The target is tyrosyl-DNA phosphodiesterase 2 from lampreys (Petromyzontidae), a member of an enzyme family that removes trapped topoisomerase 2 from DNA ends.

The target sequence is: MGDKPVHEEGAGGGDPTREPVESVNPWRPSLEQANPDSDQESNSSSSSKDSDVDEGPLSVLCWNVDGLMRDKWRERAQAVYDVVSKNSVDVVFLQEVVISFFIHLSGCAKEGDYSIIPGDTEGYFTAVMLKNSRVRFISHEIFPFPTSTMMRHLLAVKAEVSGRELYLLTSHLESMGPKSEERVRQLRRVLRRMALAPAHAAVIFGGDTNLRDKEVRRMGGLPGGVADVWEELGCPEEARYTWDLSLNDNHQFDPPATPRLRFDRLLFRRVEPRRSSSPAAGSAAVAAFAPLSLRFVGTERLPCGKFPSDHWGLLAHFQLWAERDEAGLDATDALQALDVSGE

The starting design is a 91-residue minibinder: RPEDRRADFREEDLEGFRFFLFVKPELGTANIVWIDDAEAERQAANASDDDPDFDDDRLIQTLRIPIDADSPDEALEIAIERAREIAEENA

A model of the two together, with the target as the first chain:
């Protein structure tokens, strides 16, 4: 089994944790533009509007952070945030967050340029982080999986980058080998939500899927409108085993074993190819959406000797727009895989 | 703007406490989670770099309350009012 069983720790109140740091007042990067969740209203429009055409690819990180492990959890939580901040990640999908981990990350986000949206506050749950200066939050919704025995859910976030709508989904699918049928049922619910999102939206799922490749084959593969980023980029071996106990020793089995599994996956919905027959238009006629790169993060030991998690973080970059003019041709030619497999 | 999907989540700083409010419409409940900032600051003053797993869970308190509300916004306002009462009781 690749992921940790339900391993409830750290729930329940005791002494308050210290406030991490006061930023400019306790106003947080807003989950919304109003003042409902801060002591002070934040400025909603500090983004660089006059340079939004120059934004690079969308960065997306997926990470099961093993918040159920109590050992060194504060140092590990800080390291998770440091990876996010150092890489200026635009969208972060987190799994196995517990309330103490969430509160630590929320404090870091308050001091930084991030909002964090939890899928729950009980047990262990998913969360989404958004970089406030680049990603505008619109709304979120939580869909419990009704037949889960592990209280799993789908967290969906609607957001926007430079006029492109995003539909961002994360989950921690049912763990353990014997739960294969429930896990596939949950995956089908995810895939349906991806398909139902508005056609113009860029749709990304990132999560600890707990999937074994045979489970995907048994369901007949992913539907033709959805692709796995790792597969789309040519199955790079150096980014394959997201849970790799031959390298990551945060947990030890008895008897010893070194399983290697690709539990953590990023999926995206393909966009339909566009015809350039429209004379009107320029870049507005050219929405593109495809992965450009995939690599692991969180692969360095902390001073305490642990990795941040027993899972590697999975960092991808996506092209959101194809360039249509002479300068954009060079950017398009920058060796991205041709983005849309259906072109 | 008014027609946004509700986040059903809010953080509030009230009377020296940080509150995290999470509404569960399907269950008709809200979770109220809070931390005493003064106690957290006292604990931080005693922490050291080699006390790496200072257990914040002792500092975190939770309460689940029933919510009978017509909208997520109303539900959050009920939870905020309860949080204000908690903060006053523990100030």
């Amino acid at each position: 089994m690749g992921d940790k069983p339900v391993h409830e720790e750290g729930a329940g109140g005791g002494d308050p944790t210290r406030e991490p740091v006061e930023s400019v007042n306790p106003w947080r990067p807003s989950l919304e533009q109003a003042n409902p969740d801060s002591d002070q209203e934040s400025n909603s429009s500090s983004s660089s509007k006059d340079s939004d055409v120059d934004e690079g690819p969308l960065s997306v990180l997926c990470w099961n952070v093993d918040g159920l492990m109590r050992d060194k959890w504060r140092e590990r939580a800080q390291a998770v945030y440091d990876v996010v901040s150092k890489n200026s990640v635009d969208v972060v999908f987190l799994q196995e967050v517990v309330i103490s981990f969430f509160i630590h990350l929320s404090g870091c986000a308050k001091e930084g340029d991030y909002s964090i949206i939890p899928g729950d506050t009980e047990g262990y749950f998913t969360a989404v982080m958004l970089k406030n200066s680049r990603v505008r939050f619109i709304s979120h919704e939580i869909f419990p999986f009704p037949t889960s025995t592990m209280m799993r859910h789908l967290l969906a976030v609607k957001a926007e980058v430079s006029g492109r709508e995003l539909y961002l989904l994360t989950s921690h699918l049912e763990s353990m080998g014997p739960k294969s049928e429930e896990r596939v049922r949950q995956l089908r619910r995810v895939l349906r939500r991806m398909a139902l999102a508005p056609a113009h939206a860029a749709v990304i799922f990132g999560g600890d899927t707990n999937l074994r490749d045979k489970e995907v084959r048994r369901m007949g593969g992913l539907p033709g409108g959805v692709a796995d980023v790792w597969e789309e980029l040519g199955c790079p071996e150096e980014a394959r085993y997201t849970w790799d106990l031959s390298l990551n020793d945060n947990h030890q089995f008895d008897p010893p074993a070194t399983p290697r599994l690709r539990f953590d996956r990023l999926l995206f919905r393909r966009v339909e190819p566009r015809r350039s027959s429209s004379p009107a238009a320029g870049s507005a006629a050219v929405a593109a959406f495809a992965p450009l790169s995939l690599r692991f993060v969180g692969t360095e030991r902390l001073p305490c000797g642990k990795f941040p998690s027993d899972h590697w973080g999975l960092l991808a970059h996506f092209q959101l727009w194809a360039e249509r003019d002479e300068a954009g041709l060079d950017a398009t030619d920058a060796l991205q895989a041709l983005d849309v497999s259906g072109e | 703007r008014p027609e946004d999907r509700r986040a059903d989540f809010r953080e509030e700083d009230l009377e020296g406490f940080r509150f995290f409010l999470f509404v569960k419409p399907e269950l008709g409940t809200a979770n109220i989670v809070w931390i005493d900032d003064a106690e957290a600051e006292r604990q931080a003053a005693n922490a050291s770099d080699d006390d790496p797993d200072f257990d914040d869970d002792r500092l975190i308190q939770t309460l689940r309350i029933p919510i009978d509300a017509d909208s997520p916004d109303e539900a959050l306002e009920i939870a905020i009012e309860r949080a204000r009462e908690i903060a006053e009781e523990n100030a």

The site centres on a target helix that presents the hydrophobic residues I99, F102 and I103. Around it lie the basic R70, R74 and K110, an acidic loop spanning D120 to E122, and a strand running from S139 to P144. In the starting design, binder residues F9, F20, V33, I35 and I60 cover the hydrophobic patch, while charged side chains form salt bridges around it. All structures and effects on binding described here are computed estimates, and none has been tested experimentally. Each round applies substitutions to the best design so far, called the reference, and compares the variant with it.

Round 1 combines R to Y at position 5 with R to D at position 58, and predicted affinity falls sharply. Both arginines sit in binder loops and lack a stable contact with the target. The variant cannot be placed reliably on the target, so contacts do not explain the loss, and neither substitution can be singled out. The starting design remains the reference.

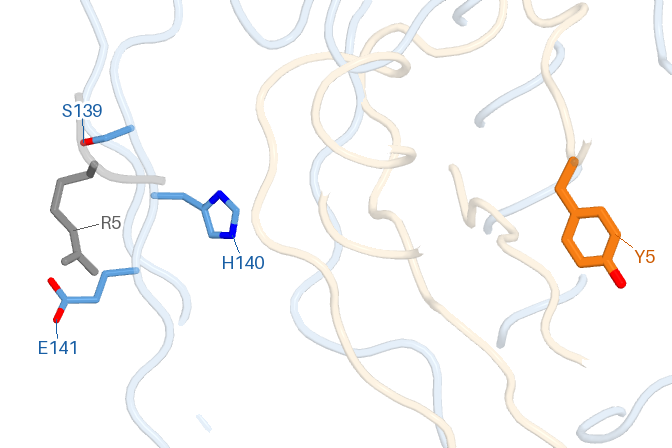
R to Y at position 5, with the variant laid onto the earlier pose near target S139, H140 and E141, showing the old side chain in gray, the new one in orange and target residues in blue. The close-ups each come from a single predicted structure, whose polar contacts are dashed; the discussion ignores those that don't recur across predictions.

Round 2 introduces D to S at position 4, F to L at position 22 and D to L at position 56. The variant far outperforms the reference in silico and replaces it. In the binder's second strand, L22 keeps the contacts that F22 makes with target D120, T121 and I142, but loses G119. In the loops, binder S4 grazes target E141 and F143, where the aspartate has no lasting contact, and L56 trades a salt bridge with target R74 for a glancing touch.

The binder also shifts. Its N31 lets go of target E122, while its R5 and A7 gain backbone-to-backbone hydrogen bonds with target I142 and H140, respectively. This pairing resembles the extension of a β-sheet and plausibly contributes to the gain. A smaller residue at position 22, or the removal of an acid near target E141, might permit it, but the substitutions are not tested separately.

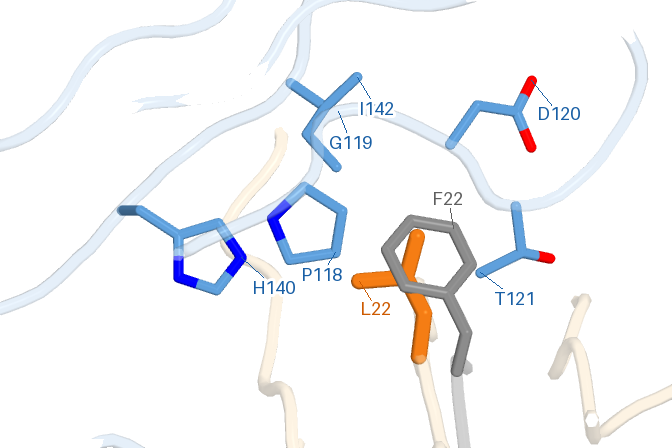
F to L at position 22, beside target G119, D120, T121 and I142.

In round 3, R to Y at position 10 accompanies R to W at position 82, and computed binding goes down steeply. Neither arginine engages the target consistently. Binder Y10, in the first strand, now lies against target W27, whereas W82, in the second helix, still has no regular partner. The binder adopts a different pose, suggesting that the aromatic contact comes at the expense of a better overall fit. Both substitutions are discarded.

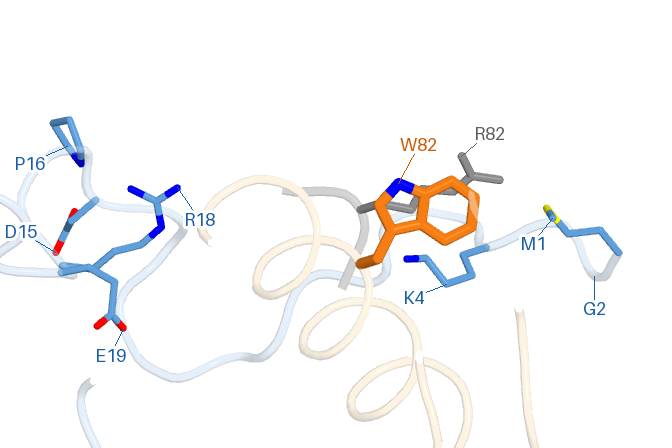
R to W at position 82, with target M1, G2, K4, D15, P16, R18 and E19.

Round 4 tests R to Y at position 5 alone. Predicted affinity rises, and the variant becomes the reference. The tyrosine preserves the backbone hydrogen bond and packing with target I142, and exchanges target F143 for P144. Aromatic rings stack well against proline, which may explain the benefit. As the pose adjusts, binder S4 settles against target E141 and F143, although binder L22 loses target I142. This result casts suspicion on the position 58 substitution in round 1, with the caveat that the surrounding sequence differs.

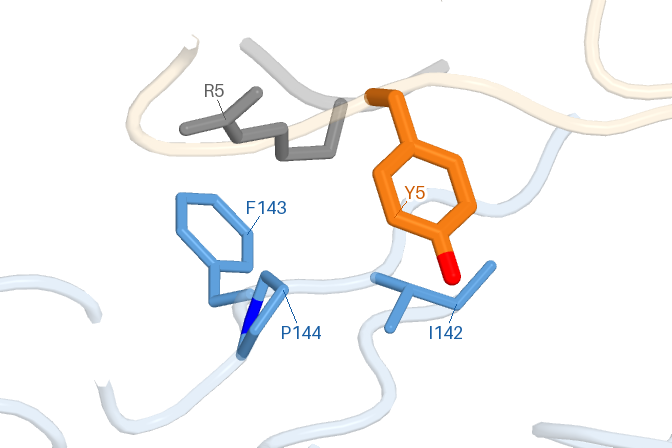
R to Y at position 5, next to target I142, F143 and P144.

Round 5, R to V at position 6, is predicted to be neutral and is not carried forward. Both side chains rest against target E141 from the binder's N-terminal loop, so this contact apparently does not require a positive charge. A shift in pose separates binder F54 from target R74 without evident net cost.

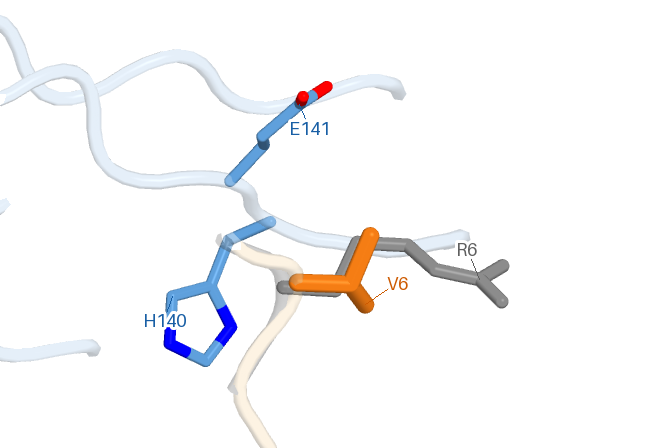
R to V at position 6, with the old binder laid onto the new pose beside target H140 and E141.

Round 6 brings together Y to I at position 5, F to V at position 9 and D to E at position 13, a set predicted to be strongly deleterious. Binder I5 retains the backbone bond to target I142 and the contact with P144, but no longer packs against I142. In the first strand, binder V9 keeps target P118 and reaches H140 but loses F102, while binder E13 preserves the salt bridge to target K110. The shifted pose also breaks the backbone pairing of binder A7 with target H140 and the hydrogen bond from binder E11 to target S106. Replacing aromatic rings with smaller, branched side chains is a likely cause, though individual effects are unresolved. The reference stands.

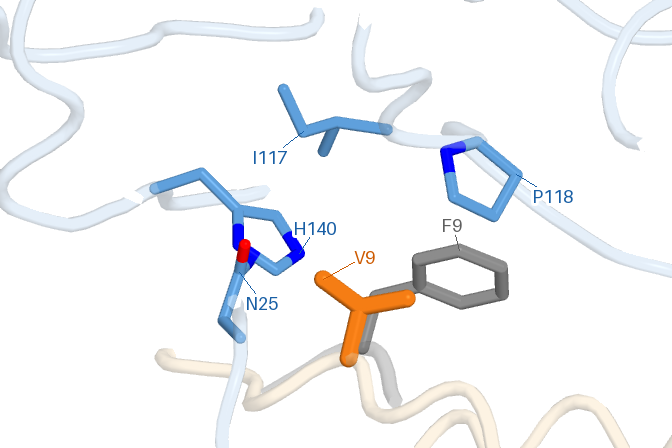
F to V at position 9, with the old binder laid onto the new pose near target I117, P118 and H140.

With S to K at position 4 in round 7, computed binding is essentially unchanged, and serine is retained. Both residues contact target E141 and F143, and lysine replaces the hydrogen bond to E141 with a salt bridge. Binder F54 again loses target R74 as the pose moves. The charge pair may do little more than repay the cost of desolvating and ordering a flexible lysine.

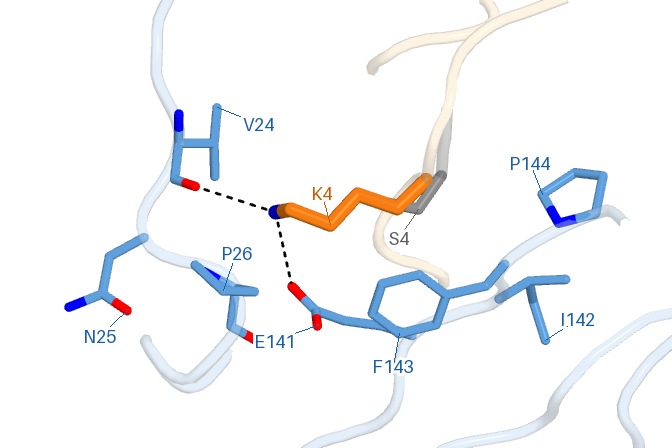
S to K at position 4, with the old binder laid onto the new pose by target E141, I142, F143 and P144.

Round 8 applies F to D at position 20, A to L at position 44 and D to E at position 53, and the variant severely underperforms in silico. In the reference, binder F20 extends from the second strand onto target F102 and I103. Binder A44, in the first helix, only brushes target R74, and the loop residue D53 lies near the similarly charged target D71. The variant yields no dependable pose from which to read new contacts. Placing a carboxylate against the hydrophobic patch is the most plausible fault, although it is not isolated. None of these substitutions is kept.

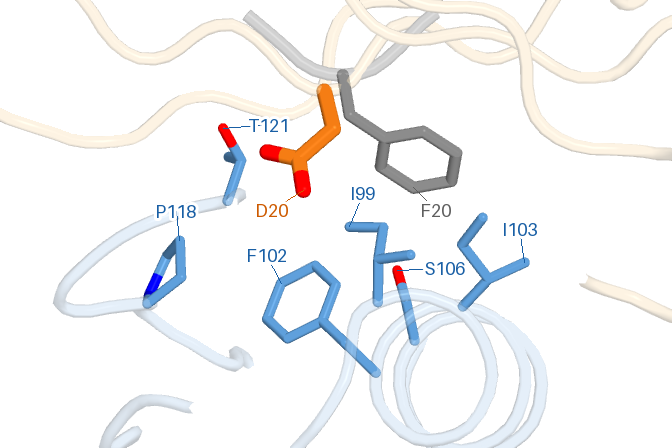
F to D at position 20, with the variant laid onto the earlier pose near target I99, F102, I103 and S106.

Round 9 pairs R to M at position 1 with D to I at position 37. Computed binding goes up, and both enter the reference. Whereas binder R1 has no settled contact, M1 lies against target P144, adding nonpolar surface at the proline that binder Y5 already touches. Position 37, in the first helix, makes no persistent contact before or after. Meanwhile, binder D13 loses its salt bridge to target K110, and binder R18 moves against that lysine despite their like charges. Methionine offers the more direct explanation, but an indirect contribution from isoleucine cannot be excluded.

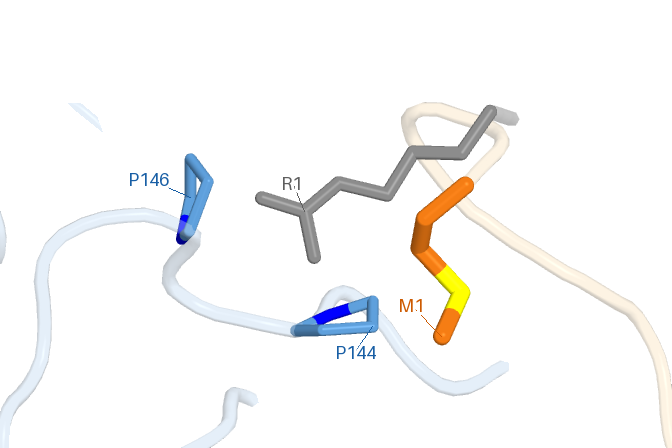
R to M at position 1, near target P144 and P146.

In round 10, R to E at position 6 and A to I at position 44 leave predicted affinity about level. Binder E6 still rests on target E141, now with like charges adjacent. Binder I44 exchanges a faint contact with target R74 for packing against P26 and W27, and binder L56 also reaches that tryptophan. Repulsion and added packing may cancel, or both may be minor. The reference is unchanged.

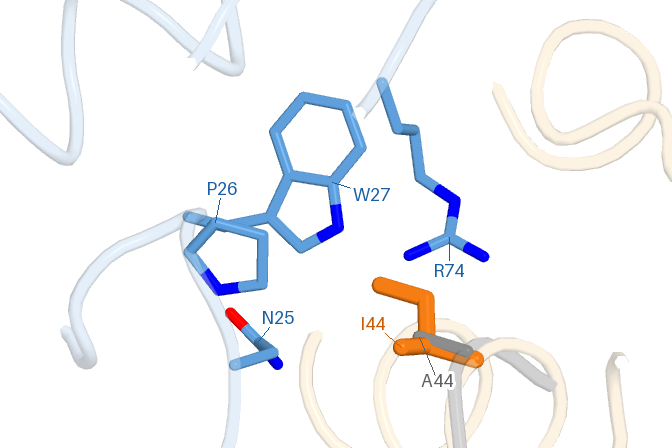
A to I at position 44, with the old binder laid onto the new pose near target P26, W27 and R74.

Round 11 substitutes R to Y at position 6, which is predicted to be harmless but offers no advantage and is not adopted. Where arginine touches target E141, tyrosine also hydrogen-bonds to it and meets target R28, P29 and S139. Binder P25, E26 and P72 additionally gather against target W27. The contacts do not explain why this broader interface brings no gain.

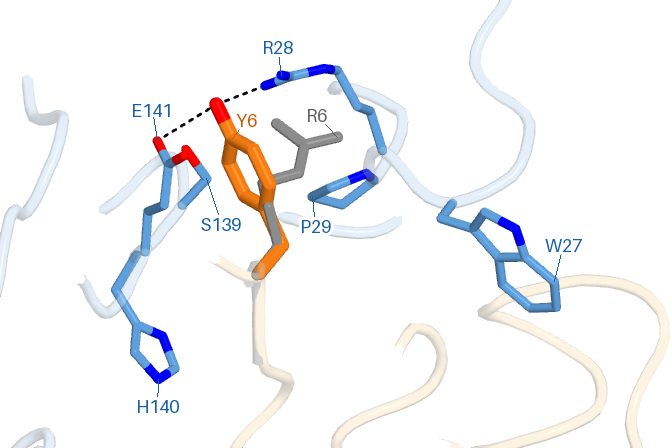
R to Y at position 6, with the old binder laid onto the new pose among target W27, R28, P29, S139 and E141.

Round 12 makes A to T at position 44, and computed binding holds steady, so alanine stays. The pose shifts, and a marginal contact with target R74 gives way to an equally marginal one with target W27. This is consistent with a peripheral position that contributes little.

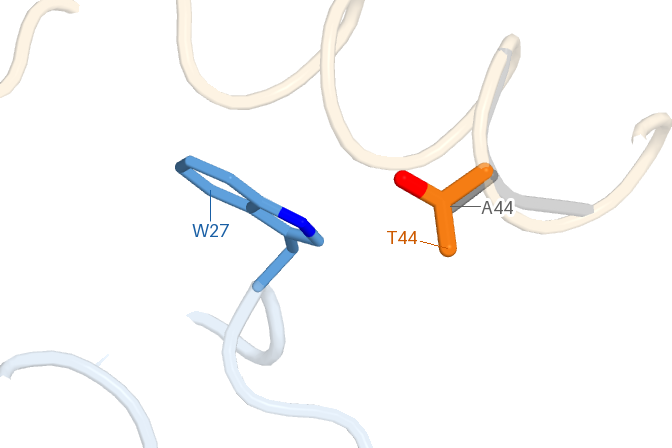
A to T at position 44, with the old binder laid onto the new pose beside target W27.

Round 13 combines Y to R at position 5 with I to L at positions 60 and 78. Predicted affinity falls markedly, and the set is rejected. Binder R5 touches target F143 and forms a backbone hydrogen bond to E141, but gives up the pairing with I142 and the packing against I142 and P144. Binder S4 loses its packing as well, and binder E3 its salt bridge to target R193. The binder's loop residue L60 keeps target I99 and I103 but loses S100, while position 78, in the second helix, remains without a stable contact. Disruption along the target strand agrees with round 4, although either leucine may add to the loss.

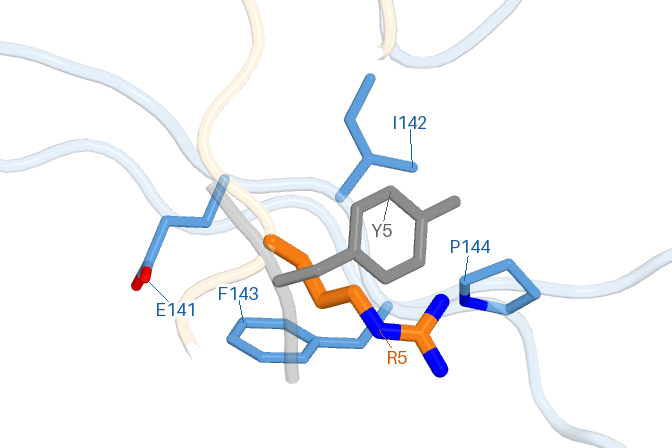
Y to R at position 5, alongside target E141, I142, F143 and P144.

Round 14 introduces Y to I at position 5, F to V at position 54 and L to N at position 56, and the variant underperforms in silico. Binder I5 again keeps its backbone bond to target I142 and its contact with P144 while losing the packing against I142. Binder V54 no longer reaches target R74, and binder N56 hydrogen-bonds to that arginine in place of leucine's contact with target W73. Reduced nonpolar contact in either binder loop could account for the decline, and the reference is retained.

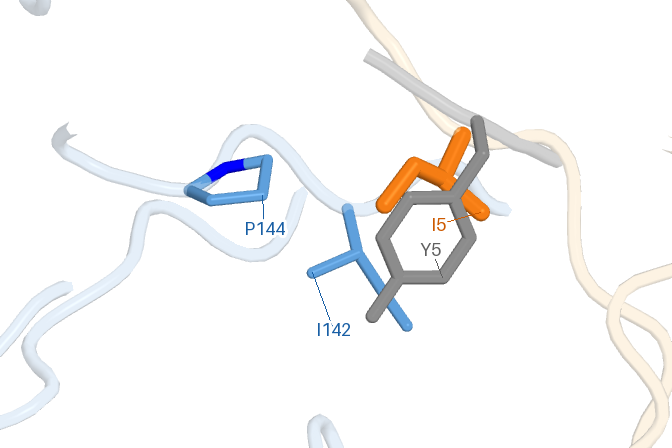
Y to I at position 5, with target I142 and P144.

The best design overall is the reference established in round 9, which far outperforms the starting design in silico and has a confidently predicted interface. It carries R to M at position 1, D to S at position 4, R to Y at position 5, F to L at position 22, D to I at position 37 and D to L at position 56.

Its sequence is: MPESYRADFREEDLEGFRFFLLVKPELGTANIVWIDIAEAERQAANASDDDPDFDLDRLIQTLRIPIDADSPDEALEIAIERAREIAEENA

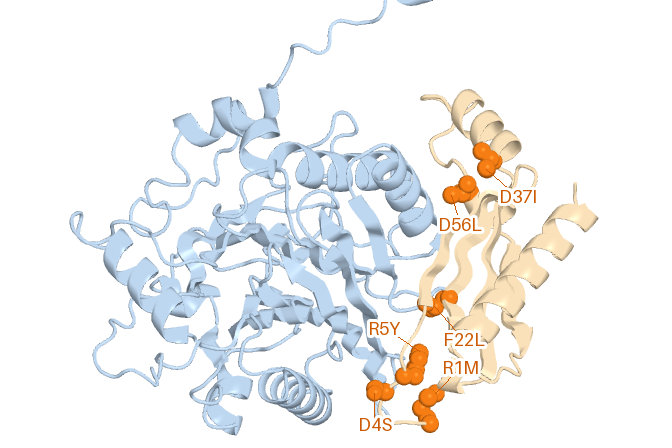
The whole final complex, with the target in pale blue, the binder in pale orange and the side chains that differ from the start as orange spheres.

The predictions favor a binder that covers the target's hydrophobic helix and pairs with its strand at H140 and I142. Along the strand, they favor backbone hydrogen bonds from binder positions 5 and 7, with tyrosine at position 5 against target I142 and P144, the only benefit isolated by a single substitution. Methionine at position 1 and serine or lysine at position 4 suit this arrangement, while position 6 tolerates varied chemistry. Over the helix, the favored design uses aromatic F9 and F20 and aliphatic V33 and I60. Around them, binder L22 meets target D120 and T121, the bulky F54 and L56 meet target R74 and W73, and the acidic E3 and D57 pair with target R193 and R70.

The predictions disfavor variants that lose the aromatic rings at binder positions 5, 9 or 20, or that place a charge against the hydrophobic patch, although most of this evidence comes from combined substitutions. They offer no reward for a salt bridge from position 4 to target E141 or for additional contact around target W27.